Engineer: The target is a DUF3263 domain-containing protein from Micrococcales: MAILQFERQWWKYAGAKEAAIKELFDMSSTRYYQVLNALIDNPAALAADPMLIKRLRRLRSQRQRTRQARRLGVTV

The starting antibody Fv is: VH: EVQLVESGGGLVQPGGSLRLSCAASGFTVRVSVMHWVRQAPGKGLEWVAYILPFFEKTDYADSVKGRFTISADTSKNTAYLQMNSLRAEDTAVYYCARSRIPITIVRTSVRWYWGQGTLVTVSS VL: DIQMTQSPSSLSASVGDRVTITCRASQDIDYFVAWYQQKPGKAPKLLIYSADSLQSGVPSRFSGSGSGTDFTLTISSLQPEDFATYYCQQSYSLPSTFGQGTKVEIK

Here is the predicted structure of the unmutated complex.
């Protein structure tokens, strides 16, 4: 739950999100998003906070599309 | 290098007040868990309070609830313990400590970093 | 809150002895245990974190083991500087809590 609470509030933090993740959780960005993705795919999480979970799922989809567009642009 | 320096301890009469400070360097208090732990003479370690400034969350041991207030000034990278209505049994060395948040589904390090302590004596 | 029950409360030992101190948690805390050494007038010194990981600068005669609810600190060959009080700590959940301590004394 602390990771989901961090996702609600990190925008208030003046420093870089990844630096706050390392300071708070001792996690790399890669590991953090692996954990976050598992949390937001849990049906119980959606039931508990639908607005947050729907927003996080949408942001994940946007990141995946951006990564895929970059790969396609590089390989073209 | 992580450092925590406590100050503000001293001799105070029962019913009095003191404010302890914990000046931090080498990490950011805003994104840490800050703790106060005390140790009465000849006794063990007792957790007193914690603050998570990022989440605006605090908690206290039952023995101090209503009398002590933990706070942080993130612009000064400093945590505080305001101690009111002091009693003889509050006599102890007070340690400040820093930790991260444990994440149980991965193997993260939750090492505590400690200050050297500041002595509070509550005596007539 | 999670209670940490430490055993024994005190022990007497000679230089060279193998010393074992145990700590039991009131619930499953996985590996989120630390062990500290404390000498009079000093802050606790971290020895072991994450149940079995040796802190940098700590002699290899110190080792930790266990998971779940039962944890052990072992000193394989006690040295004169090891006479101190030892504490276990859980950091599985807030608030973090401590065992009552084990005083290791010269026999």
């Amino acid at each position: 739950m602390a990771i989901l609470q961090f996702e609600r509030q990190w925008w208030k933090y003046a420093g870089a999100k990844e630096a706050a993740i390392k300071e708070l959780f001792d996690m790399s960005s890669t590991r953090y998003y692996q954990v976050l993705n598992a949390l937001i795919d849990n049906p119980a999480a959606l039931a508990a906070d639908p607005m947050l979970i729907k927003r996080l799922r949408r942001l994940r989809s946007q990141r995946q599309r951006t990564r895929q567009a970059r790969r396609l642009g590089v390989t073209v | 290098e992580v450092q925590l320096v406590e100050s503000g301890g001293g001799l105070v009469q029962p019913g009095g007040s003191l404010r302890l400070s914990c000046a931090a360097s080498g990490f950011t208090v805003r994104v840490s868990v800050m703790h106060w732990v005390r140790q009465a003479p000849g006794k063990g370690l007792e957790w007193v309070a914690y603050i998570l400034p990022f989440f605006e969350k605090t908690d206290y041991a039952d023995s101090v609830k209503g009398r002590f207030t933990i706070s942080a000034d993130t612009s000064k990278n400093t945590a505080y313990l305001q101690m009111n209505s002091l009693r003889a049994e509050d006599t102890a060395v007070y340690y400040c400590a820093r930790s991260r948040i444990p994440i149980t589904i991965v193997r993260t390090s939750v090492r505590w970093y400690w200050g050297q302590g500041t002595l509070v004596t509550v005596s007539s | 809150d999670i209670q940490m029950t430490q055993s024994p409360s005190s022990l007497s030992a000679s230089v060279g002895d193998r010393v074992t101190i145990t700590c039991r948690a009131s619930q499953d805390i996985d590996y989120f245990v630390a062990w500290y050494q404390q000498k009079p007038g000093k802050a606790p010194k971290l020895l072991i974190y994450s149940a079995d990981s040796l802190q940098s600068g700590v002699p290899s005669r110190f080792s930790g083991s266990g998971s779940g609810t039962d944890f052990t600190l072992t000193i394989s060959s006690l040295q004169p500087e090891d006479f101190a009080t030892y504490y276990c700590q859980q950091s599985y959940s807030l608030p973090s809590t401590f065992g009552q301590g084990t005083k290791v004394e010269i026999k």

Analyst: Every structure and binding effect discussed here is a computed prediction, not a measurement.

Engineer: Numbering runs sequentially along each chain, with H: and L: marking the antibody's heavy and light chains and target residues unprefixed. In CDR-H3, H:I105 rests against V35 and H:V106 against R31. What is the net effect of H:I105→T with H:V106→A?

Analyst: A predicted gain in binding, so this mutant becomes the parent sequence. Both new residues only graze R31 and V35, and the alanine also brushes M27. Less bulk may suit this patch, though the contacts don't explain the gain.

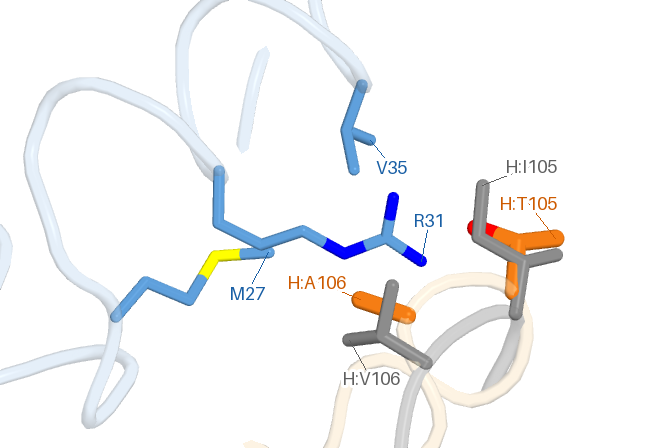
H:I105→T and H:V106→A near M27, R31 and V35, with old side chains gray, new ones orange and target residues blue. The close-ups each come from a single predicted structure, whose polar contacts are dashed; the discussion ignores those that don't recur across predictions.

Engineer: H:F55 in CDR-H2 lies against Q5, F6 and L24. Would H:F55→Y, with H:A106→I at that lightly touching alanine, leave binding unaffected?

Analyst: No, predicted binding drops. The tyrosine adds a hydrogen bond to the A2 backbone and the isoleucine presses on M27, R31 and V35, but H:F54 loses Y13 and H:T108 loses M27. The added bulk may displace neighbors.

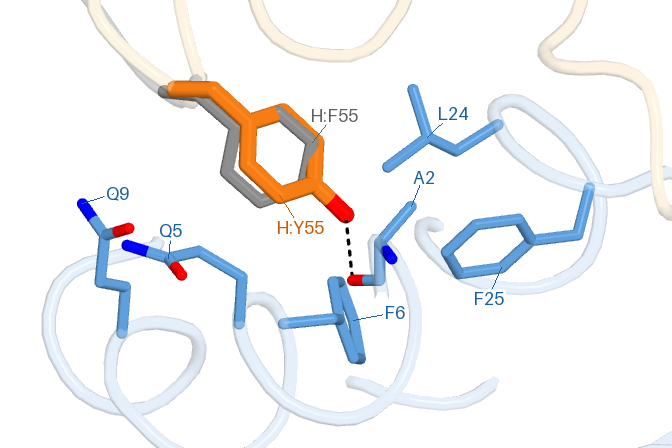
H:F55→Y among A2, Q5, F6 and L24.

Engineer: H:S32 in CDR-H1 grazes L24, while H:F54 in CDR-H2 sits against F6, Q9, W10 and Y13. Where does H:S32→N with H:F54→M land relative to the parent sequence?

Analyst: Far below it in the predictions, with no reliable placement on the target. Flexible methionine may fit that aromatic patch poorly, or asparagine may crowd L24.

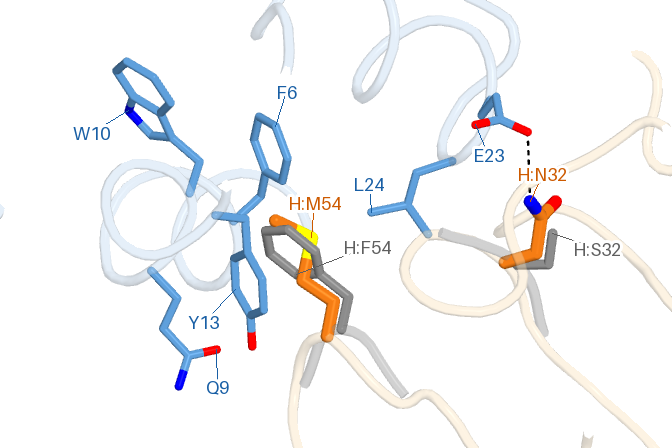
H:S32→N and H:F54→M with F6, W10, Y13 and L24.

Engineer: H:T28 in CDR-H1 makes a backbone hydrogen bond to E23, and H:A106 skims M27, R31 and V35. What is the net result of H:T28→I with H:A106→I?

Analyst: A loss in computed binding. H:I28 lacks the bond and only brushes Y13 and E23. H:I106 again packs more closely while H:T108 loses M27, suggesting that bulk at H:106 has a cost.

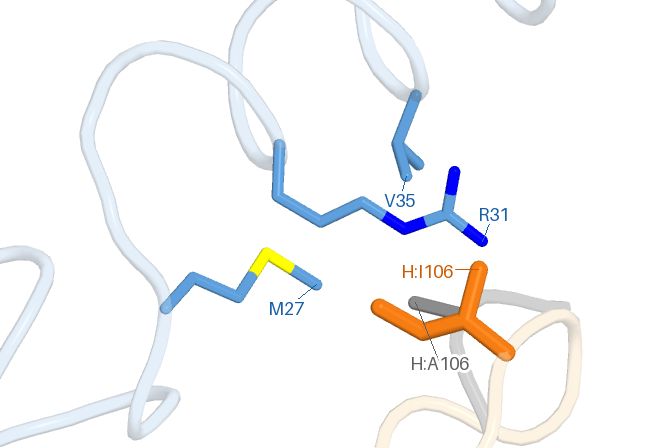
H:A106→I beside M27, R31 and V35.

Engineer: H:F55 covers Q5, F6 and L24, and H:T108 in CDR-H3 meets M27. Is binding unchanged by H:F55→R with H:T108→I?

Analyst: No, it is predicted to fall sharply, and no dependable complex emerges. A charge against hydrophobic F6 and L24 is a plausible cause, though either edit could be responsible.

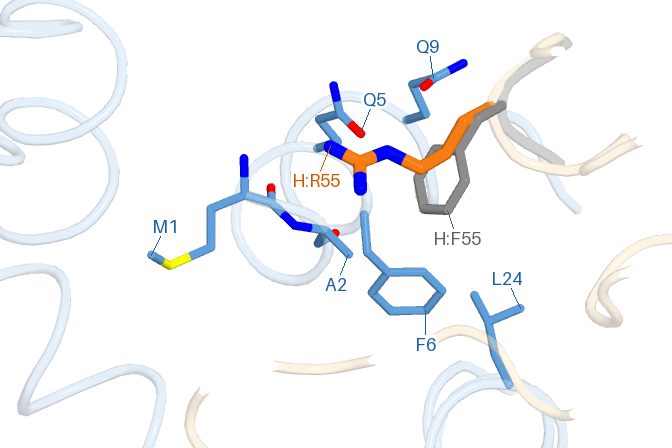
H:F55→R laid onto the parent sequence's pose, near Q5, F6 and L24.

Engineer: H:R100 in CDR-H3 hydrogen-bonds to the K22 and E23 backbones and lies along E23, L24 and D26. Where does H:R100→L land, paired with H:F54→V at the aromatic patch?

Analyst: Far below the parent sequence, by prediction, with the pose uncertain. Leucine's side chain cannot donate those hydrogen bonds, and valine may be too short to cover F6 and W10.

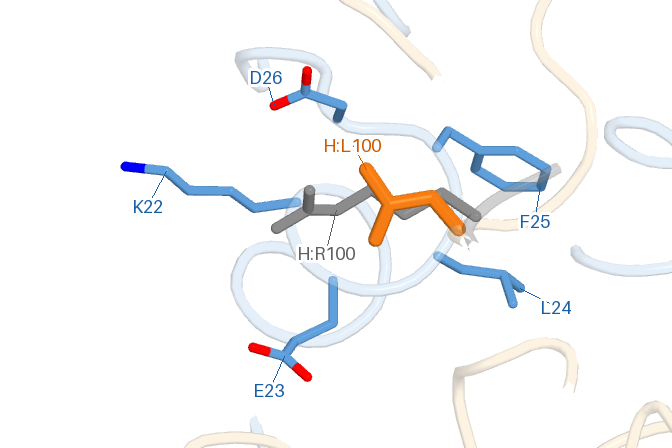
H:R100→L laid onto the parent sequence's pose, beside K22, E23, L24 and D26.

Engineer: H:P53 in CDR-H2 has no lasting target contact, and H:A106 still skims its patch. What do H:P53→M and H:A106→S do overall?

Analyst: They weaken modelled binding. The methionine finds no steady contact, and the serine grazes only R31. L24 passes from H:F55 to H:F54, and H:I101 loses A2, so removing the proline may reshape CDR-H2.

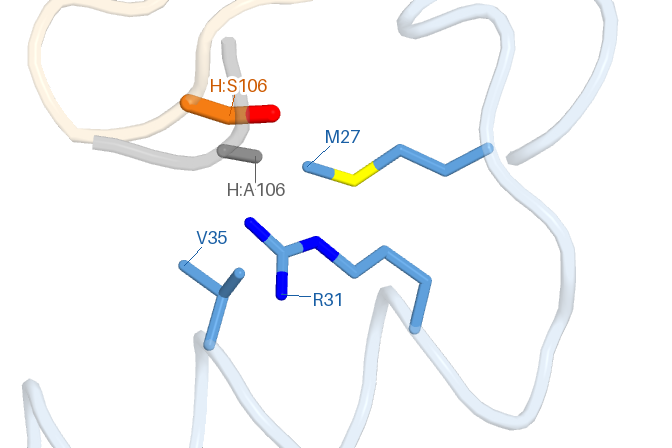
H:A106→S near M27, R31 and V35.

Engineer: H:T105 lightly touches R31 and V35, while H:W112, also in CDR-H3, makes no steady contact. Is it true that H:T105→V with H:W112→F leaves binding unaffected?

Analyst: Yes, the prediction is essentially level, and the parent sequence stays. The valine meets V35 and makes a backbone hydrogen bond to R31, perhaps offset by H:T108 losing M27.

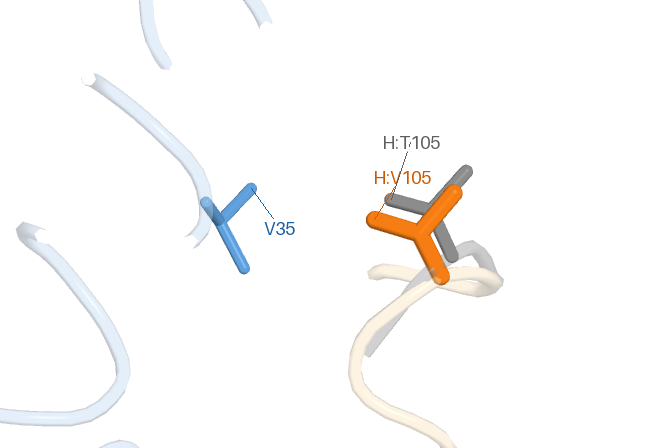
H:T105→V beside V35.

Engineer: In CDR-H1, H:R30 leans on Y13 and H:S32 brushes L24. Where does H:R30→I with H:S32→Y stand?

Analyst: Far below the parent sequence in predicted binding, without a trustworthy pose. Tyrosine may not fit the serine's space, and isoleucine may lack the reach to Y13.

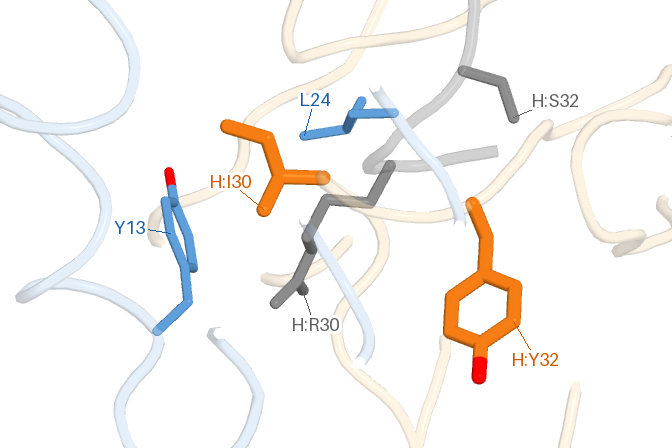
H:R30→I and H:S32→Y with Y13 and L24.

Engineer: In CDR-H3, H:I103 nestles against I3 and F25, and H:T108 against M27. What is the net effect of H:I103→Y with H:T108→D?

Analyst: A large predicted loss, with no clear docking arrangement. The ring may overfill a hydrophobic site, while aspartate would put a charge beside nonpolar M27.

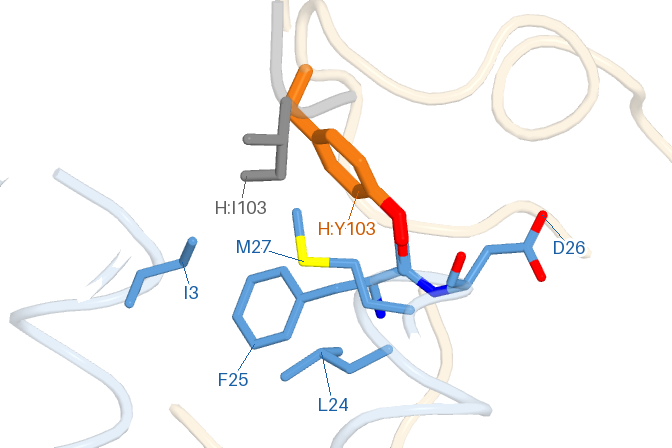
H:I103→Y near I3, F25 and M27.

Engineer: H:V31 in CDR-H1 contacts A20, E23 and L24, and L:S91 in CDR-L3 has no stable contact. Would binding be the same after H:V31→T and L:S91→L?

Analyst: No, it is expected to drop. The threonine trades A20 for Y13 and hydrogen-bonds to E23, but E23 loses its bond with H:T28 and its salt bridge with H:R98. The hydroxyl may compete with those partners. L:L91 gains no steady contact.

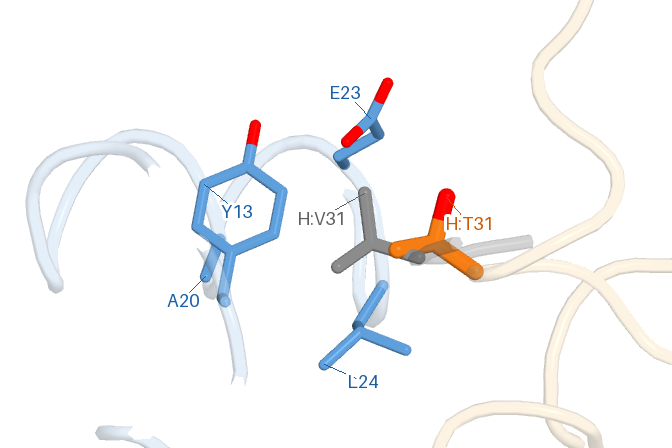
H:V31→T among Y13, A20, E23 and L24.

Engineer: With H:T28 bonded to E23 and H:A106 skimming M27, R31 and V35, where does H:T28→N plus H:A106→S land?

Analyst: Below the parent sequence, as computed. The asparagine bonds to Y13 instead, while H:S106 and H:T108 bond to D26 and H:T108 leaves M27. The new polar contacts may not repay the cost of shedding water and losing that packing.

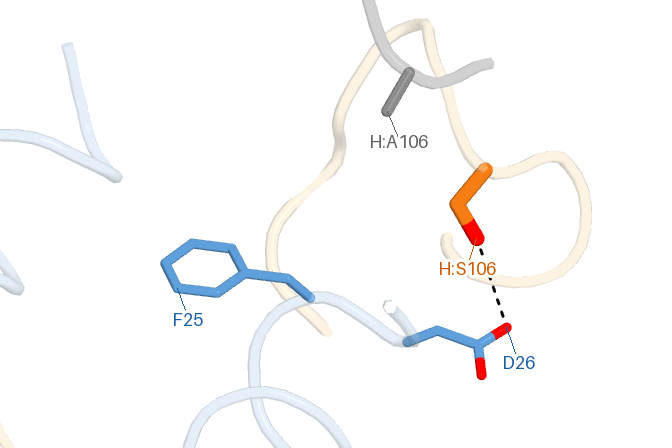
H:A106→S near F25 and D26, with the earlier binder laid onto the mutant's pose.

Engineer: H:T28 holds E23 and H:R30 rests on Y13. What is the overall effect of H:T28→F with H:R30→K?

Analyst: A steep loss in predicted binding, and the pose is too uncertain to read. The phenyl ring may crowd CDR-H1, or lysine may lie against Y13 less well than arginine's flat end.

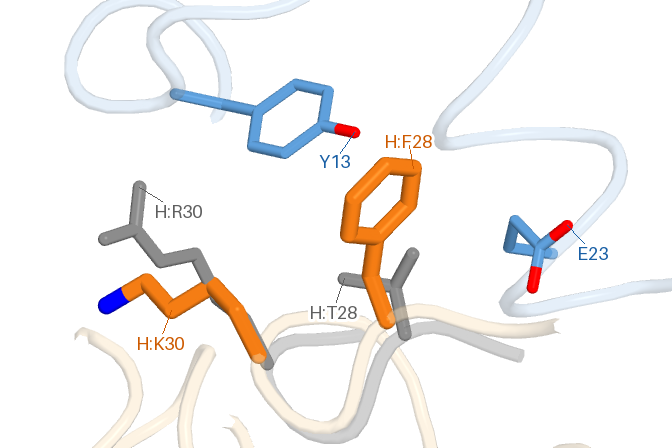
H:T28→F and H:R30→K beside Y13 and E23.

Engineer: H:F54 touches F6, Q9, W10 and Y13, while L:D52 in CDR-L2 has no persistent contact. Do H:F54→L and L:D52→S leave binding as it is?

Analyst: No, predicted binding rises, and this mutant becomes the parent sequence. Leucine keeps F6, Q9 and W10 and exchanges Y13 for K12, which also gains packing from H:R30 and a salt bridge with H:E56. Leucine may let K12 settle in, though L:S52 could contribute without steady contact.

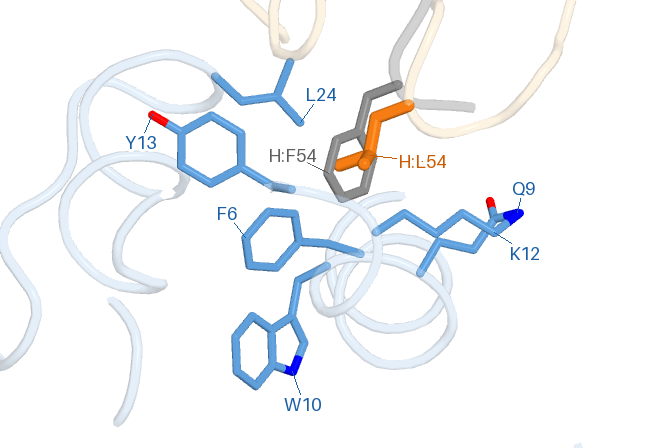
H:F54→L among F6, Q9, W10, K12 and Y13.

Engineer: H:L54 now holds that patch, and H:R100 bonds to the E23 backbone beside L24 and D26. Where does H:L54→V with H:R100→Y come out?

Analyst: Far below the parent sequence in the predictions, with no credible pose. Again valine at H:54 accompanies loss of the arginine, so shorter reach and missing hydrogen bonding remain inseparable explanations.

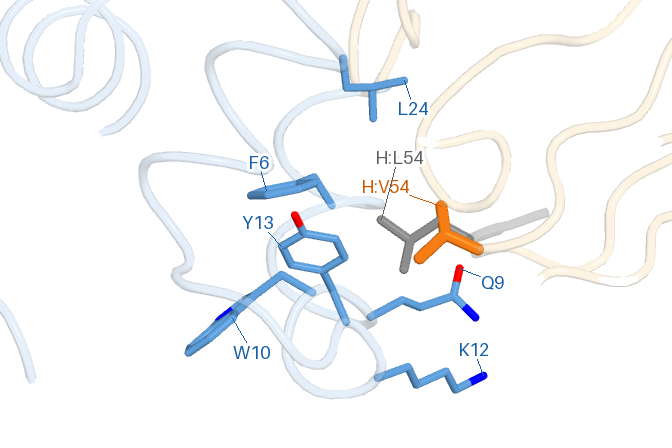
H:L54→V laid onto the parent sequence's pose, near F6, Q9, W10 and K12.

Engineer: H:F27 in CDR-H1 grazes E23, and H:I103 contacts I3, F25 and M27. What is the net effect of H:F27→V with H:I103→V?

Analyst: Essentially none is predicted, so neither edit is kept. Both valines retain those contacts, suggesting smaller hydrophobic residues suffice. H:T28 gains a hydrogen bond to E23, while H:R30 loses K12 and H:R98 loses its salt bridge.

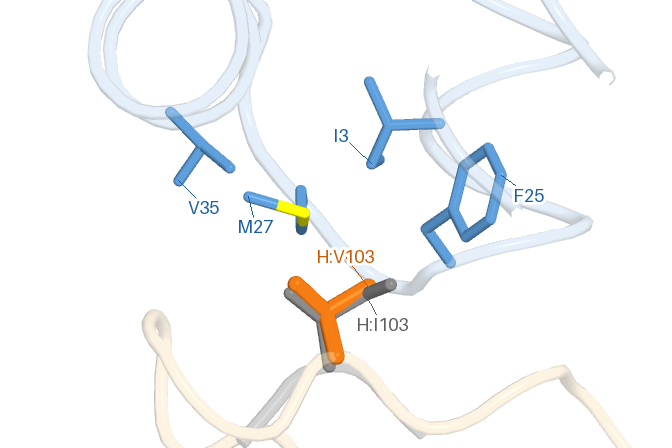
H:I103→V with I3, F25, M27 and V35.

Engineer: H:T28 has its backbone bond to E23, and H:L52 in CDR-H2 has no steady contact. Is binding unaffected by H:T28→D with H:L52→V?

Analyst: No, computed binding rises, and both edits carry forward. The aspartate only brushes Y13 and E23, H:V52 makes no lasting contact, and H:R30 stops packing against K12. These contacts don't explain the gain.

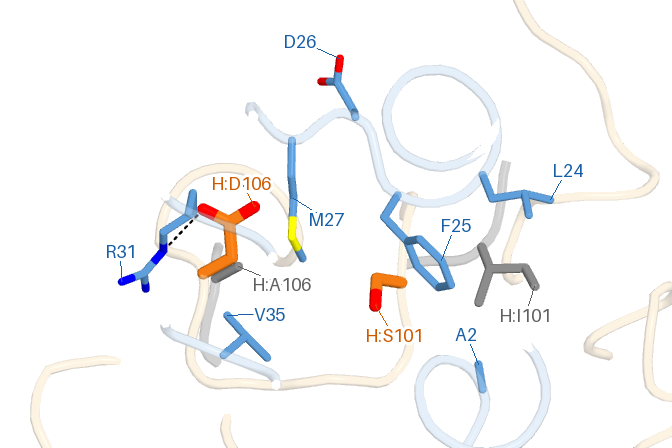
Engineer: Which design is best overall?

Analyst: Before naming it, one mutant made just ahead of that pair remains to be told.

Engineer: In that one, H:I101 in CDR-H3 starts against A2, L24 and F25, sharing a backbone hydrogen bond with L24, and H:A106 rests on M27. Where does H:I101→S with H:A106→D land?

Analyst: Far below its parent sequence in predicted binding, with no reliable pose, probably because polar side chains face hydrophobic surfaces. Only H:T28→D and H:L52→V go forward.

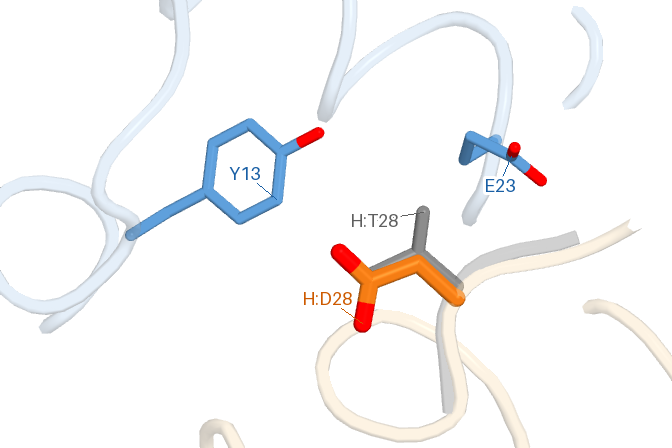
H:T28→D beside Y13 and E23.

Analyst: The best design combines H:T28→D, H:L52→V, H:F54→L, H:I105→T, H:V106→A and L:D52→S. It is predicted to bind far better than the start, with moderate confidence in its interface: VH: EVQLVESGGGLVQPGGSLRLSCAASGFDVRVSVMHWVRQAPGKGLEWVAYIVPLFEKTDYADSVKGRFTISADTSKNTAYLQMNSLRAEDTAVYYCARSRIPITTARTSVRWYWGQGTLVTVSS VL: DIQMTQSPSSLSASVGDRVTITCRASQDIDYFVAWYQQKPGKAPKLLIYSASSLQSGVPSRFSGSGSGTDFTLTISSLQPEDFATYYCQQSYSLPSTFGQGTKVEIK

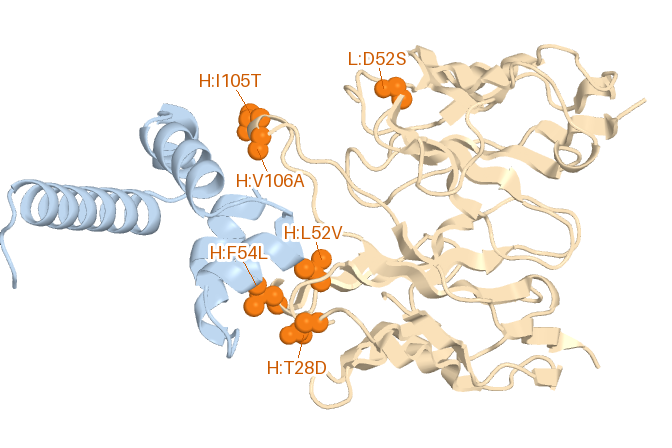
The final complex, with the target pale blue, the binder pale orange and changed side chains as orange spheres.

Engineer: What does this target want from a binder?

Analyst: The predictions favor a hydrophobic heavy-chain core: H:L54 and H:F55 around F6, H:I101 against L24 and F25, isoleucine or valine at H:103, and H:V31 against A20. Around it, H:R30 rests on Y13, H:E56 pairs with K12, and H:R98 and H:R100 hold E23. Near M27 and R31, they favor alanine at H:106, threonine or valine at H:105, and threonine at H:108.

They disfavor mutants that put polar or charged groups on hydrophobic patches, enlarge H:32, H:103 or H:106, or replace H:R30 or H:R100. Extra contacts alone do not ensure a predicted gain, and because every edit comes paired, each single-position preference remains an inference.